Changing an antibody Fv against ribosomal protein eL22

The target is large ribosomal subunit protein eL22 from Digenea.

Target sequence: MVVATAQKKKPQKPSGKKKQVHRFTIGCAPKVIDEDILDMVSLEKYLKERIKVNNKLNNLGKEVHIDHESNSVTVTANIPFSKRYLKYLTKKYLKRHKLRDFLRVVSKSKDSYELRFYNFETEDTDNEDED

Starting Fv, numbered sequentially along each chain: VH: DVQLQESGPSLVKPSQTLSLTCSVTGDSVTGATWSWIRKFPGNRLEYMGYVSIIGITTYNPSLKSRISITRDTSKNQYYLDLNSVTTEDTATYYCANRLGAYWGQGTLVTVSA VL: DIVLTQSPATLSVTPGNSVSLSCRASQSVYNNFHWYQQKSHESPRLLIKYATTLMSGIPSRFRGRGRGTRFRLSINSVETEDFGMYFCQQGNFRSSTFGGGTKLEIK

Here is the predicted structure of the unmutated complex.
């Protein structure tokens, strides 16, 4: 006997666990903006191609929207979508484009990351980012 | 107190290569993105390209493979090479950082037989 | 290519009056848009970056506004030192272009 929870017996909302919109932004530090080493169109395209929905690539539909500004990319998801997953994909993008040696992905707020140049005076390792 | 100074020939013959030097003082040539911009007769500006802070070059597509921008950290200079020039390349050439907060004085280059 | 159309081509003004210069982009450049001044016998000078950010050392009578395809530079109470050429620039990655310029001259 499968006694699913009462939540599974709420047939009016089979996918309606939470109607929360998740919005995360990848921005750039002022120096990175001014030195123009990032192509936000390229980053947006990468995210569109690499974000999985229902474990499938190129399946964004109406669940995930990705837009860019001149110096930022924003992901808006109507499904569960973790900030850490966005960081992972962003790091992969930087590595693919040979930027990983120059740029760090740093948490700026609850809902955002900021791309920054490495700073020799603070010499942070990548293994202890704050997110 | 960043200062930029262009140097190079004022006259170049058609089909030759135009070569200019920008000397940078007050900042390292590896500390910013450095660009070349030219102003044609009639006040039209053209962004030619840049060498980024990380050493990658980006060129105006209209200049295709005719343009090369390089830098030399030991001399704290960066360079413009523009191949196969024609009289249409006659312009005042400026070096500048990417957003143009600092500009050189400009150098007039005339392409004439 | 993104085409920037500046208007008017020439603007005559009596010192003390205010002016507004226009620049229109053929497609959206978001806020990746900048204003430059070039006086006779001088190199260009960046006035405003990213549509609205006034550069250090530029008088507060200069103000930029706009986003997308339509941009304006206003100068409140023009001073004699303000006469010269004004250029807009869009900084879209790998395809930056300039407008044709507006000449600001004494009436």
């Amino acid at each position: 006997m499968v006694v699913a929870t009462a939540q599974k017996k709420k047939p009016q909302k089979p996918s309606g666990k939470k109607k929360q919109v998740h919005r995360f932004t990848i921005g750039c530090a002022p120096k990175v903006i001014d030195e123009d080493i990032l192509d936000m169109v390229s980053l947006e395209k990468y995210l569109k191609e690499r974000i999985k929905v229902n474990n499938k690539l190129n399946n964004l539909g109406k669940e995930v929207h990705i837009d860019h500004e001149s110096n930022s990319v924003t992901v808006t998801a109507n499904i569960p979508f973790s900030k850490r997953y966005l960081k992972y994909l962003t790091k992969k993008y930087l590595k693919r484009h040979k930027l990983r040696d120059f740029l760090r992905v740093v948490s700026k707020s609850k809902d955002s990351y900021e791309l920054r140049f490495y700073n020799f005076e603070t010499e942070d390792t990548d293994n202890e980012d704050e997110d | 107190d960043v200062q930029l100074q262009e140097s190079g020939p004022s006259l170049v013959k058609p089909s030759q290569t135009l070569s200019l030097t920008c000397s940078v003082t007050g900042d390292s040539v590896t500390g910013a993105t450095w660009s070349w911009i030219r102003k044609f007769p009639g006040n039209r500006l053209e962004y030619m390209g840049y060498v980024s802070i990380i050493g990658i070059t980006t060129y105006n597509p209209s200049l295709k493979s005719r343009i090369s921008i390089t830098r030399d950290t030991s001399k704290n200079q960066y360079y413009l090479d523009l191949n196969s020039v024609t009289t249409e390349d006659t312009a005042t050439y400026y070096c500048a950082n990417r957003l143009g907060a600092y500009w050189g004085q400009g150098t007039l280059v005339t392409v004439s037989a | 290519d993104i085409v920037l159309t500046q208007s008017p081509a020439t603007l005559s003004v009596t010192p003390g009056n205010s002016v507004s210069l226009s620049c229109r982009a053929s497609q959206s450049v978001y806020n990746n848009f900048h204003w430059y001044q070039q006086k006779s016998h001088e190199s260009p000078r960046l006035l405003i970056k990213y549509a609205t950010t006034l550069m250090s050392g530029i008088p507060s009578r200069f103000r930029g506004r706009g986003r997308g395809t339509r941009f304006r530079l206003s100068i409140n109470s023009v001073e004699t030192e303000d006469f010269g050429m004004y250029f807009c620039q869009q900084g879209n990655f790998r395809s930056s272009t300039f407008g044709g310029g507006t000449k600001l001259e004494i009436k």

All structures and shifts in binding described here are computed predictions, and none has been checked by experiment.

The first mutant, with heavy-chain I54K and light-chain N32H, is predicted to bind far more weakly than the starting design, which remains the reference. Heavy-chain Ile54, in CDR-H2, rests against the target's Ile37 and Phe102, while light-chain Asn32, in CDR-L1, only grazes target Ser70. The mutant cannot be placed reliably on the target, so its contacts are unknown. Putting a charged lysine among hydrophobic side chains is a plausible cost, though the changes are not tested separately.

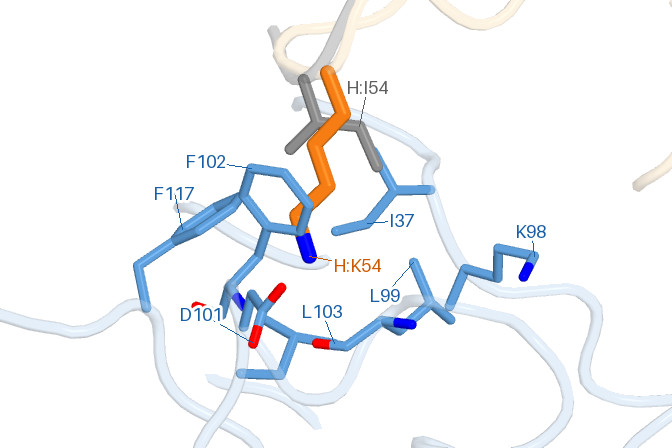
Heavy-chain I54K is laid onto the reference pose, with the old side chain gray, the new one orange, and target residues including Ile37 and Phe102 blue. Here and below, any dashes link polar atoms that lie close in one sampled model; the discussion ignores those that don't recur across predictions.

With heavy-chain A32L and A101V and light-chain Y30T, the predicted interaction gains strength over the reference. In CDR-L1, Tyr30 lies against target His68, whereas the smaller threonine just brushes target Ser70. Heavy-chain residue 32 skims the target's Lys31 and Glu35 both before and after, and heavy-chain residue 101 makes no lasting contact. Elsewhere, the backbone of light-chain Arg94 gains a hydrogen bond to target Asp36, while target Asp34 loses its bonds with heavy-chain Arg98 and light-chain Lys49. These contacts do not clearly explain the gain. All three changes pass into the new reference.

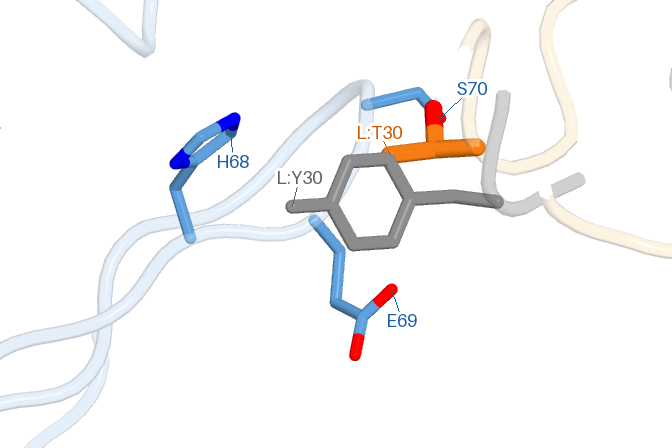
Light-chain Y30T is shown with target His68, Glu69 and Ser70.

Were the binder to take on heavy-chain I53R with light-chain N32G and Y50P, the expected result would be a large loss of binding. Heavy-chain Ile53, in CDR-H2, sits against the target's Glu35 and Phe117. Light-chain Tyr50, in CDR-L2, leans on target Ile33 and hydrogen-bonds to target Asp34, while light-chain Asn32 is peripheral. No dependable complex emerges, and the reference stays. Arginine may be too long and polar for the isoleucine's place, and proline has neither tyrosine's aromatic ring nor its hydroxyl.

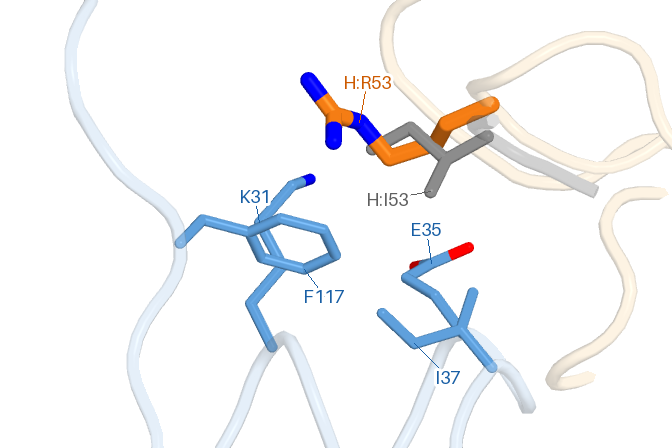
Heavy-chain I53R is overlaid on the reference pose beside target Glu35, Ile37 and Phe117.

Computed affinity after heavy-chain L32G and T33S and light-chain F93N stands far below that of the reference. In CDR-H1, Gly32 stays as marginal as leucine. Ser33 still hydrogen-bonds to target Glu35, but lacks threonine's snug fit and its bond to the Glu35 backbone. In CDR-L3, Phe93 spreads over target Asp36 through Asp39, whereas asparagine hardly reaches Asp36. Bonds around target Asp34 and Asp36 also rearrange. The smaller side chains probably give up too much contact surface, and none is kept.

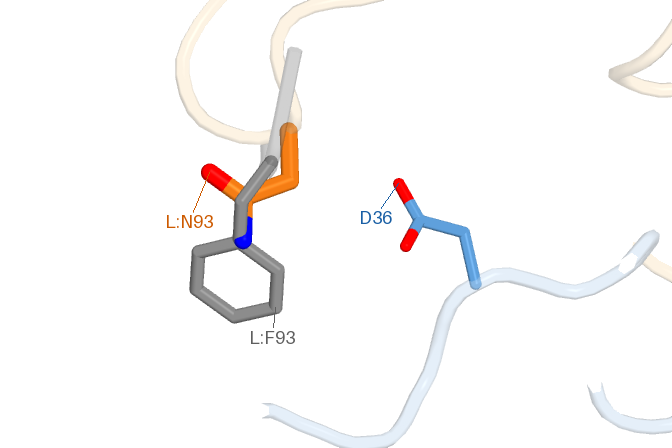
Light-chain F93N appears near target Asp36, with the old binder laid onto the new pose.

The mutant carrying heavy-chain I53L and light-chain Y50N is expected to bind much more weakly than the reference, and is dropped. Its position on the target is uncertain. Leucine is as hydrophobic as isoleucine but branches differently, which could spoil the fit against target Glu35 and Phe117. Equally, asparagine may be too short and polar to replace tyrosine at target Ile33 and Asp34.

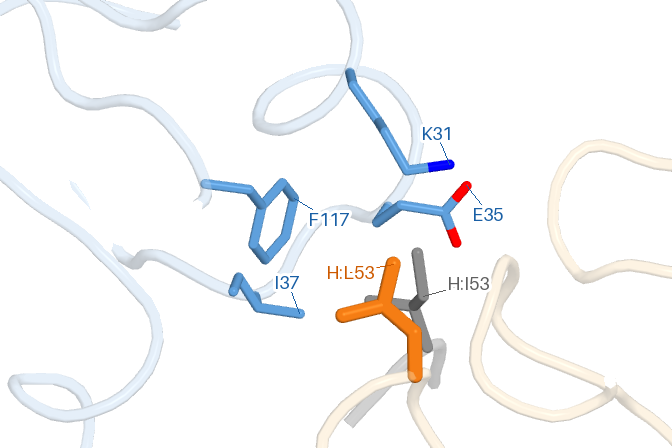
Heavy-chain I53L is shown among target Lys31, Glu35, Ile37 and Phe117.

When heavy-chain I53L is paired with heavy-chain R98D, the modelled interaction loses a great deal of strength, so the reference holds. Arg98, in CDR-H3, lies against target Asp36 and forms a salt bridge with it. There is no trustworthy structure for the mutant, but an aspartate here would likely be repelled by this acidic stretch. Because I53L again has a companion, its own effect stays unresolved.

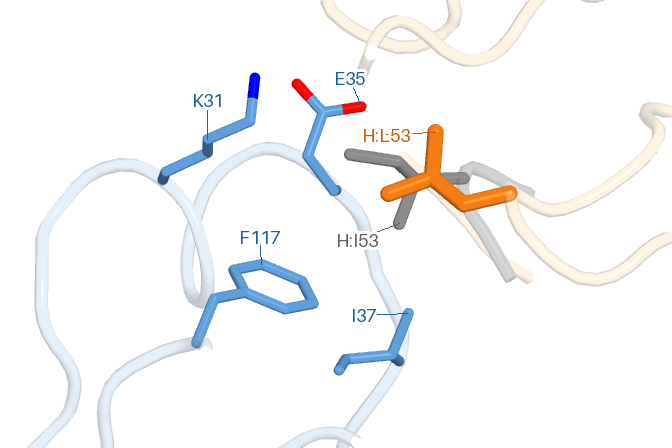
Heavy-chain I53L is superimposed on the reference pose near target Glu35 and Phe117.

Adopting heavy-chain I53S and light-chain F93K would bring a steep loss of predicted binding. Both replace hydrophobic side chains, the isoleucine beside target Glu35 and Phe117 and the phenylalanine along target Asp36 through Asp39. Lost nonpolar contact is a reasonable guess at the cause, but the mutant has no reliable placement to inspect. Neither change is retained.

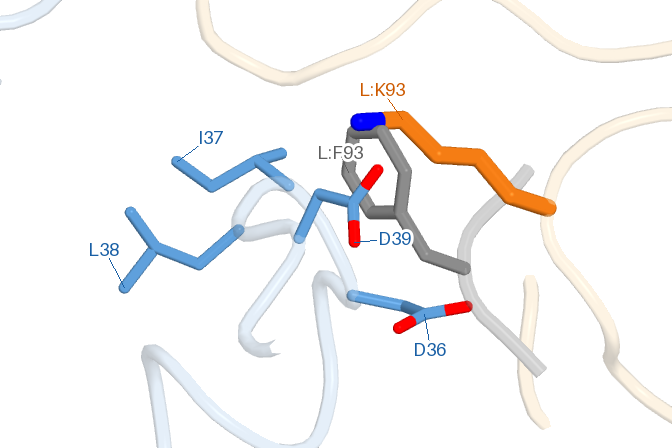
Light-chain F93K is drawn with target Asp36, Ile37, Leu38 and Asp39.

After heavy-chain I54T and light-chain Y50R and R94N, predicted affinity falls far below that of the reference, which is kept. The old residues supply, respectively, contact with target Ile37 and Phe102, the hold on target Ile33 and Asp34, and a backbone hydrogen bond to target Asp36. What replaces these cannot be modelled with confidence. Threonine, like lysine earlier, may be too polar for heavy-chain position 54.

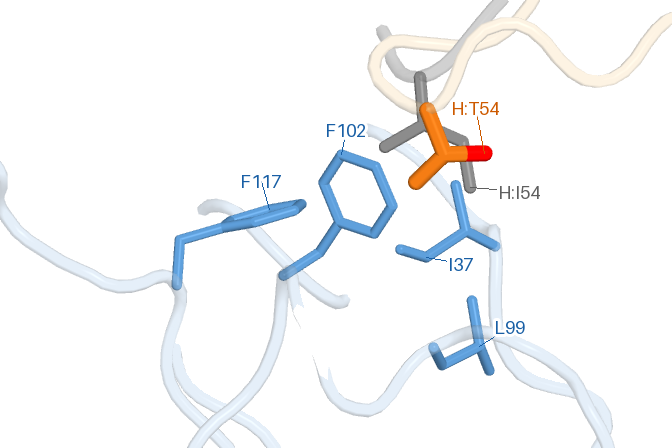
Heavy-chain I54T is shown with target Ile37, Leu99, Phe102 and Phe117.

The light-chain N31T, F93R and S95P mutant is predicted to show far stronger binding than the reference. Thr31 preserves asparagine's hydrogen bond to target Ser70. Arg93 trades phenylalanine's contacts along target Asp36 through Asp39 for one with target Val41, and neither serine nor proline at position 95 steadily touches the target. Heavy-chain Tyr50 and Arg98 gain hydrogen bonds to the target backbone at Asp36 and Asp34, respectively, and light-chain Thr30 settles against target Glu69. The Arg98 salt bridge disappears, as do hydrogen bonds from light-chain Tyr50 and Arg94.

Arginine may suit the acidic surroundings, and proline may stiffen CDR-L3. Yet lysine at light-chain position 93 was part of a losing mutant, so positive charge there is no guarantee. The three changes enter the reference together.

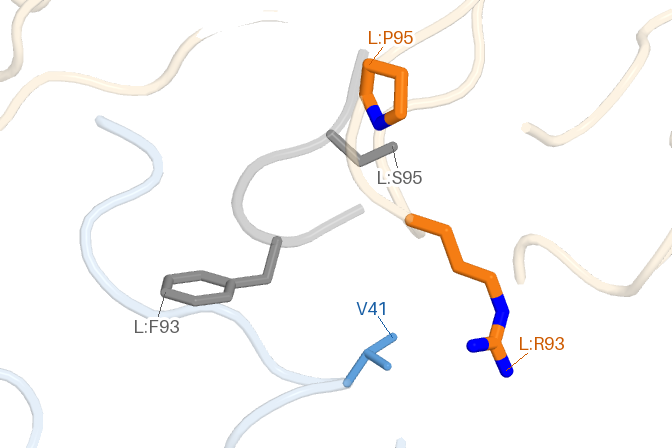
Light-chain F93R and S95P appear with target Val41, the old binder laid onto the new pose.

With heavy-chain T58N and R98Y, the computed interaction gains strength over the reference. Position 58, in CDR-H2, has no stable target contact in either form. Tyr98 stays against target Asp36 but gives up arginine's hydrogen bonds to the target backbone at Ile33 and Asp34. Light-chain Tyr50 meanwhile leaves target Ser70 and recovers its bond to target Asp34. A rigid ring may fill the space better than a flexible arginine, although the contacts alone do not account for the gain. Both changes are carried forward.

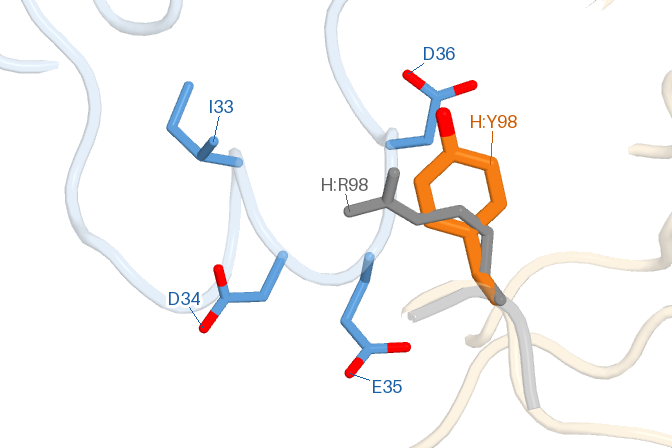
Heavy-chain R98Y is shown alongside target Ile33, Asp34, Glu35 and Asp36.

If the binder took on heavy-chain L32F, T33A and L99I, the predicted result would be a severe loss of binding. Phe32, like leucine, scarcely meets the target. Ala33 still touches target Glu35 and bonds to it through its own backbone, but threonine's other hydrogen bonds to Glu35 vanish with the hydroxyl. In CDR-H3, Ile99 loses leucine's contact with target Asp34, which also loses its bond from light-chain Tyr50. A looser hold on these acidic residues is the likely cause, and the mutant is discarded.

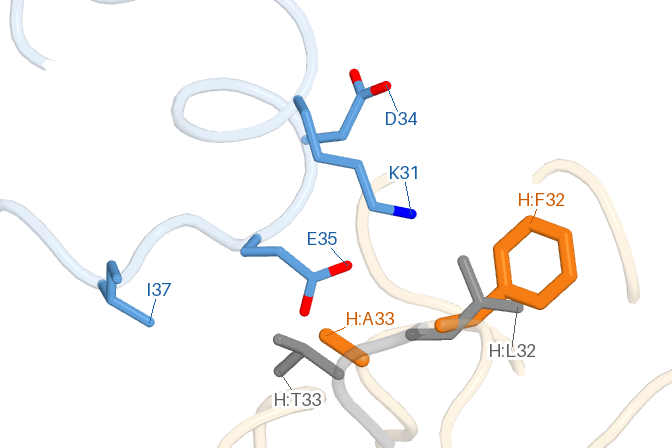
Heavy-chain T33A and L32F are drawn near target Lys31, Asp34 and Glu35.

Modelled affinity after light-chain Y50S and R94I stands far below that of the reference. By now, light-chain Arg94 forms salt bridges with target Asp36 and Asp39 and hydrogen-bonds to the Asp36 backbone. An isoleucine side chain can do neither, and serine offers little to cover target Ile33 as Tyr50 does. This reasoning rests on the old contacts, since the mutant has no convincing bound structure. The reference is unchanged.

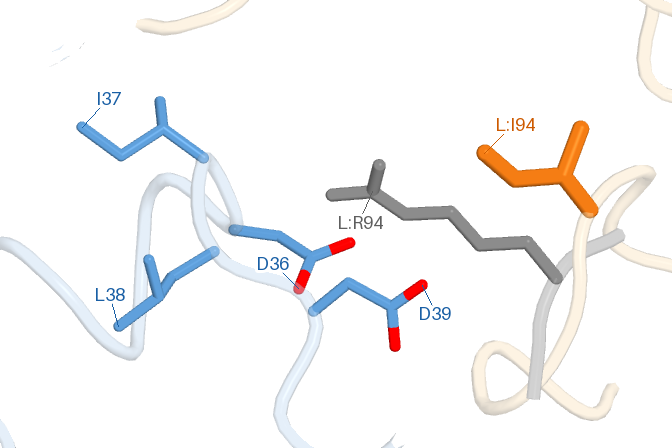
Light-chain R94I is shown beside target Asp36 through Asp39.

The mutant combining heavy-chain G31D with light-chain N32D and Y50F is expected to bind far more weakly than the reference, and is set aside. In the reference, the backbone of heavy-chain Gly31 hydrogen-bonds to target Lys31, and light-chain Asn32 lightly touches target Ser70. The new arrangement is uncertain. The added aspartates may be unwelcome near an acidic surface, and phenylalanine lacks the hydroxyl that tyrosine offers target Asp34.

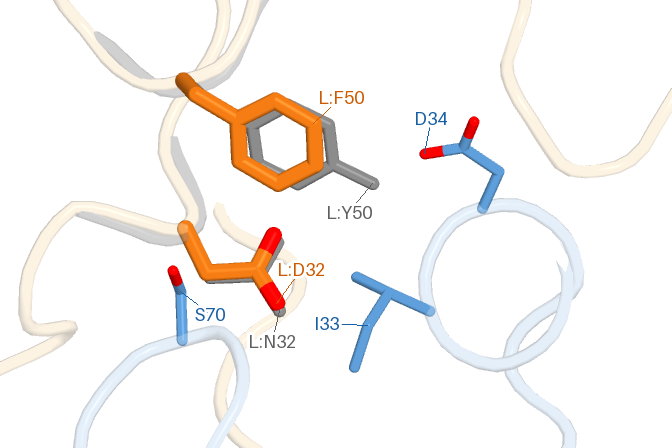
Light-chain Y50F and N32D are laid onto the reference pose with target Ile33, Asp34 and Ser70.

With heavy-chain L32M and Y98L, the predicted interaction loses much of its strength against the reference. Met32 remains at the fringe, and Leu98 touches target Glu35 as well as Asp36. The losses lie nearby: heavy-chain Leu99 parts from target Asp34, and light-chain Tyr50 exchanges target Ile33 and Asp34 for Ser70. This suggests that heavy-chain Tyr98 may help position its neighbours. Neither change is kept.

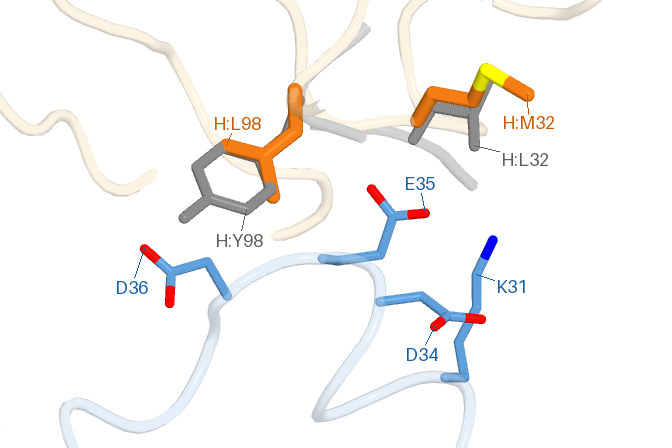
Heavy-chain Y98L and L32M appear with target Lys31, Asp34, Glu35 and Asp36.

Were the binder to adopt heavy-chain Y50I with light-chain T31I and Y50R, the computed result would be a large loss of binding. Heavy-chain Ile50 still touches target Asp36, but without tyrosine's hydrogen bonds. Light-chain Ile31 swaps the bond to target Ser70 for contact with target Asn71. Light-chain Arg50 makes a salt bridge with target Asp34 but leaves target Ile33. Light-chain contacts with target His68 and Val41 go too, along with the salt bridge to target Asp39. The new charge pair apparently cannot repay these losses, and the reference stands.

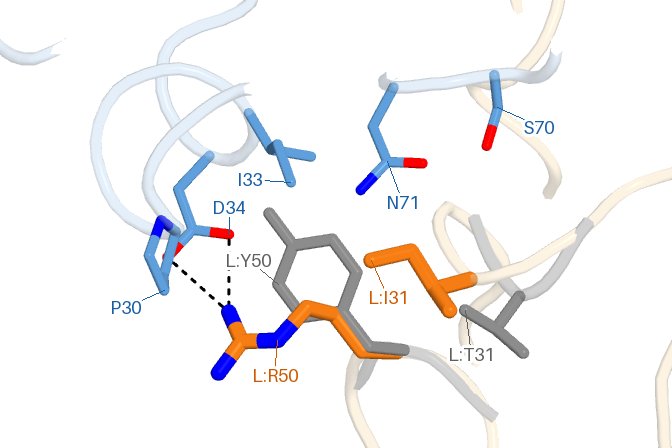
Light-chain Y50R and T31I are shown with target Ile33, Asp34, Ser70 and Asn71, the old binder laid onto the new pose.

The best design overall carries heavy-chain A32L, T58N, R98Y and A101V and light-chain Y30T, N31T, F93R and S95P. It is predicted to bind far better than the start, with a confidently modelled interface.

Final Fv: VH: DVQLQESGPSLVKPSQTLSLTCSVTGDSVTGLTWSWIRKFPGNRLEYMGYVSIIGITNYNPSLKSRISITRDTSKNQYYLDLNSVTTEDTATYYCANYLGVYWGQGTLVTVSA VL: DIVLTQSPATLSVTPGNSVSLSCRASQSVTTNFHWYQQKSHESPRLLIKYATTLMSGIPSRFRGRGRGTRFRLSINSVETEDFGMYFCQQGNRRPSTFGGGTKLEIK

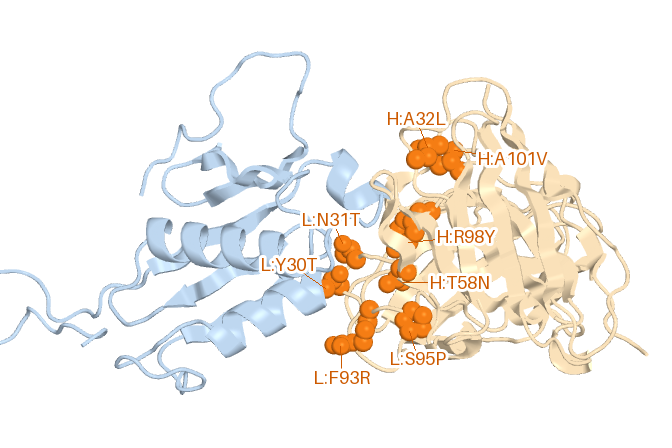
The whole final complex shows the target in pale blue and the binder in pale orange, with side chains that differ from the start as orange spheres.

The predictions favor a binder that surrounds the target's acidic Asp34, Glu35, Asp36 and Asp39 with hydrogen-bond donors and well-placed positive charge. Hydroxyls serve this purpose at heavy-chain Thr33 and at Tyr50 of both chains, while light-chain Arg94 supplies salt bridges. The ring of heavy-chain Tyr98 and the nonpolar heavy-chain Leu99 fit against the same stretch. Heavy-chain Ile53 and Ile54 provide hydrophobic cover for target Ile37, Phe102 and Phe117. On the light chain, small polar residues at 30 and 31 suit target His68 through Ser70, and Arg93 is favored in company with Thr31 and Pro95.

Since every mutant combines changes, these preferences remain inferences. The predictions argue against adding acidic residues, making heavy-chain positions 53 and 54 polar, or removing the hydroxyls and positive charge that engage the acidic stretch from heavy-chain Thr33, either Tyr50 and light-chain Arg94.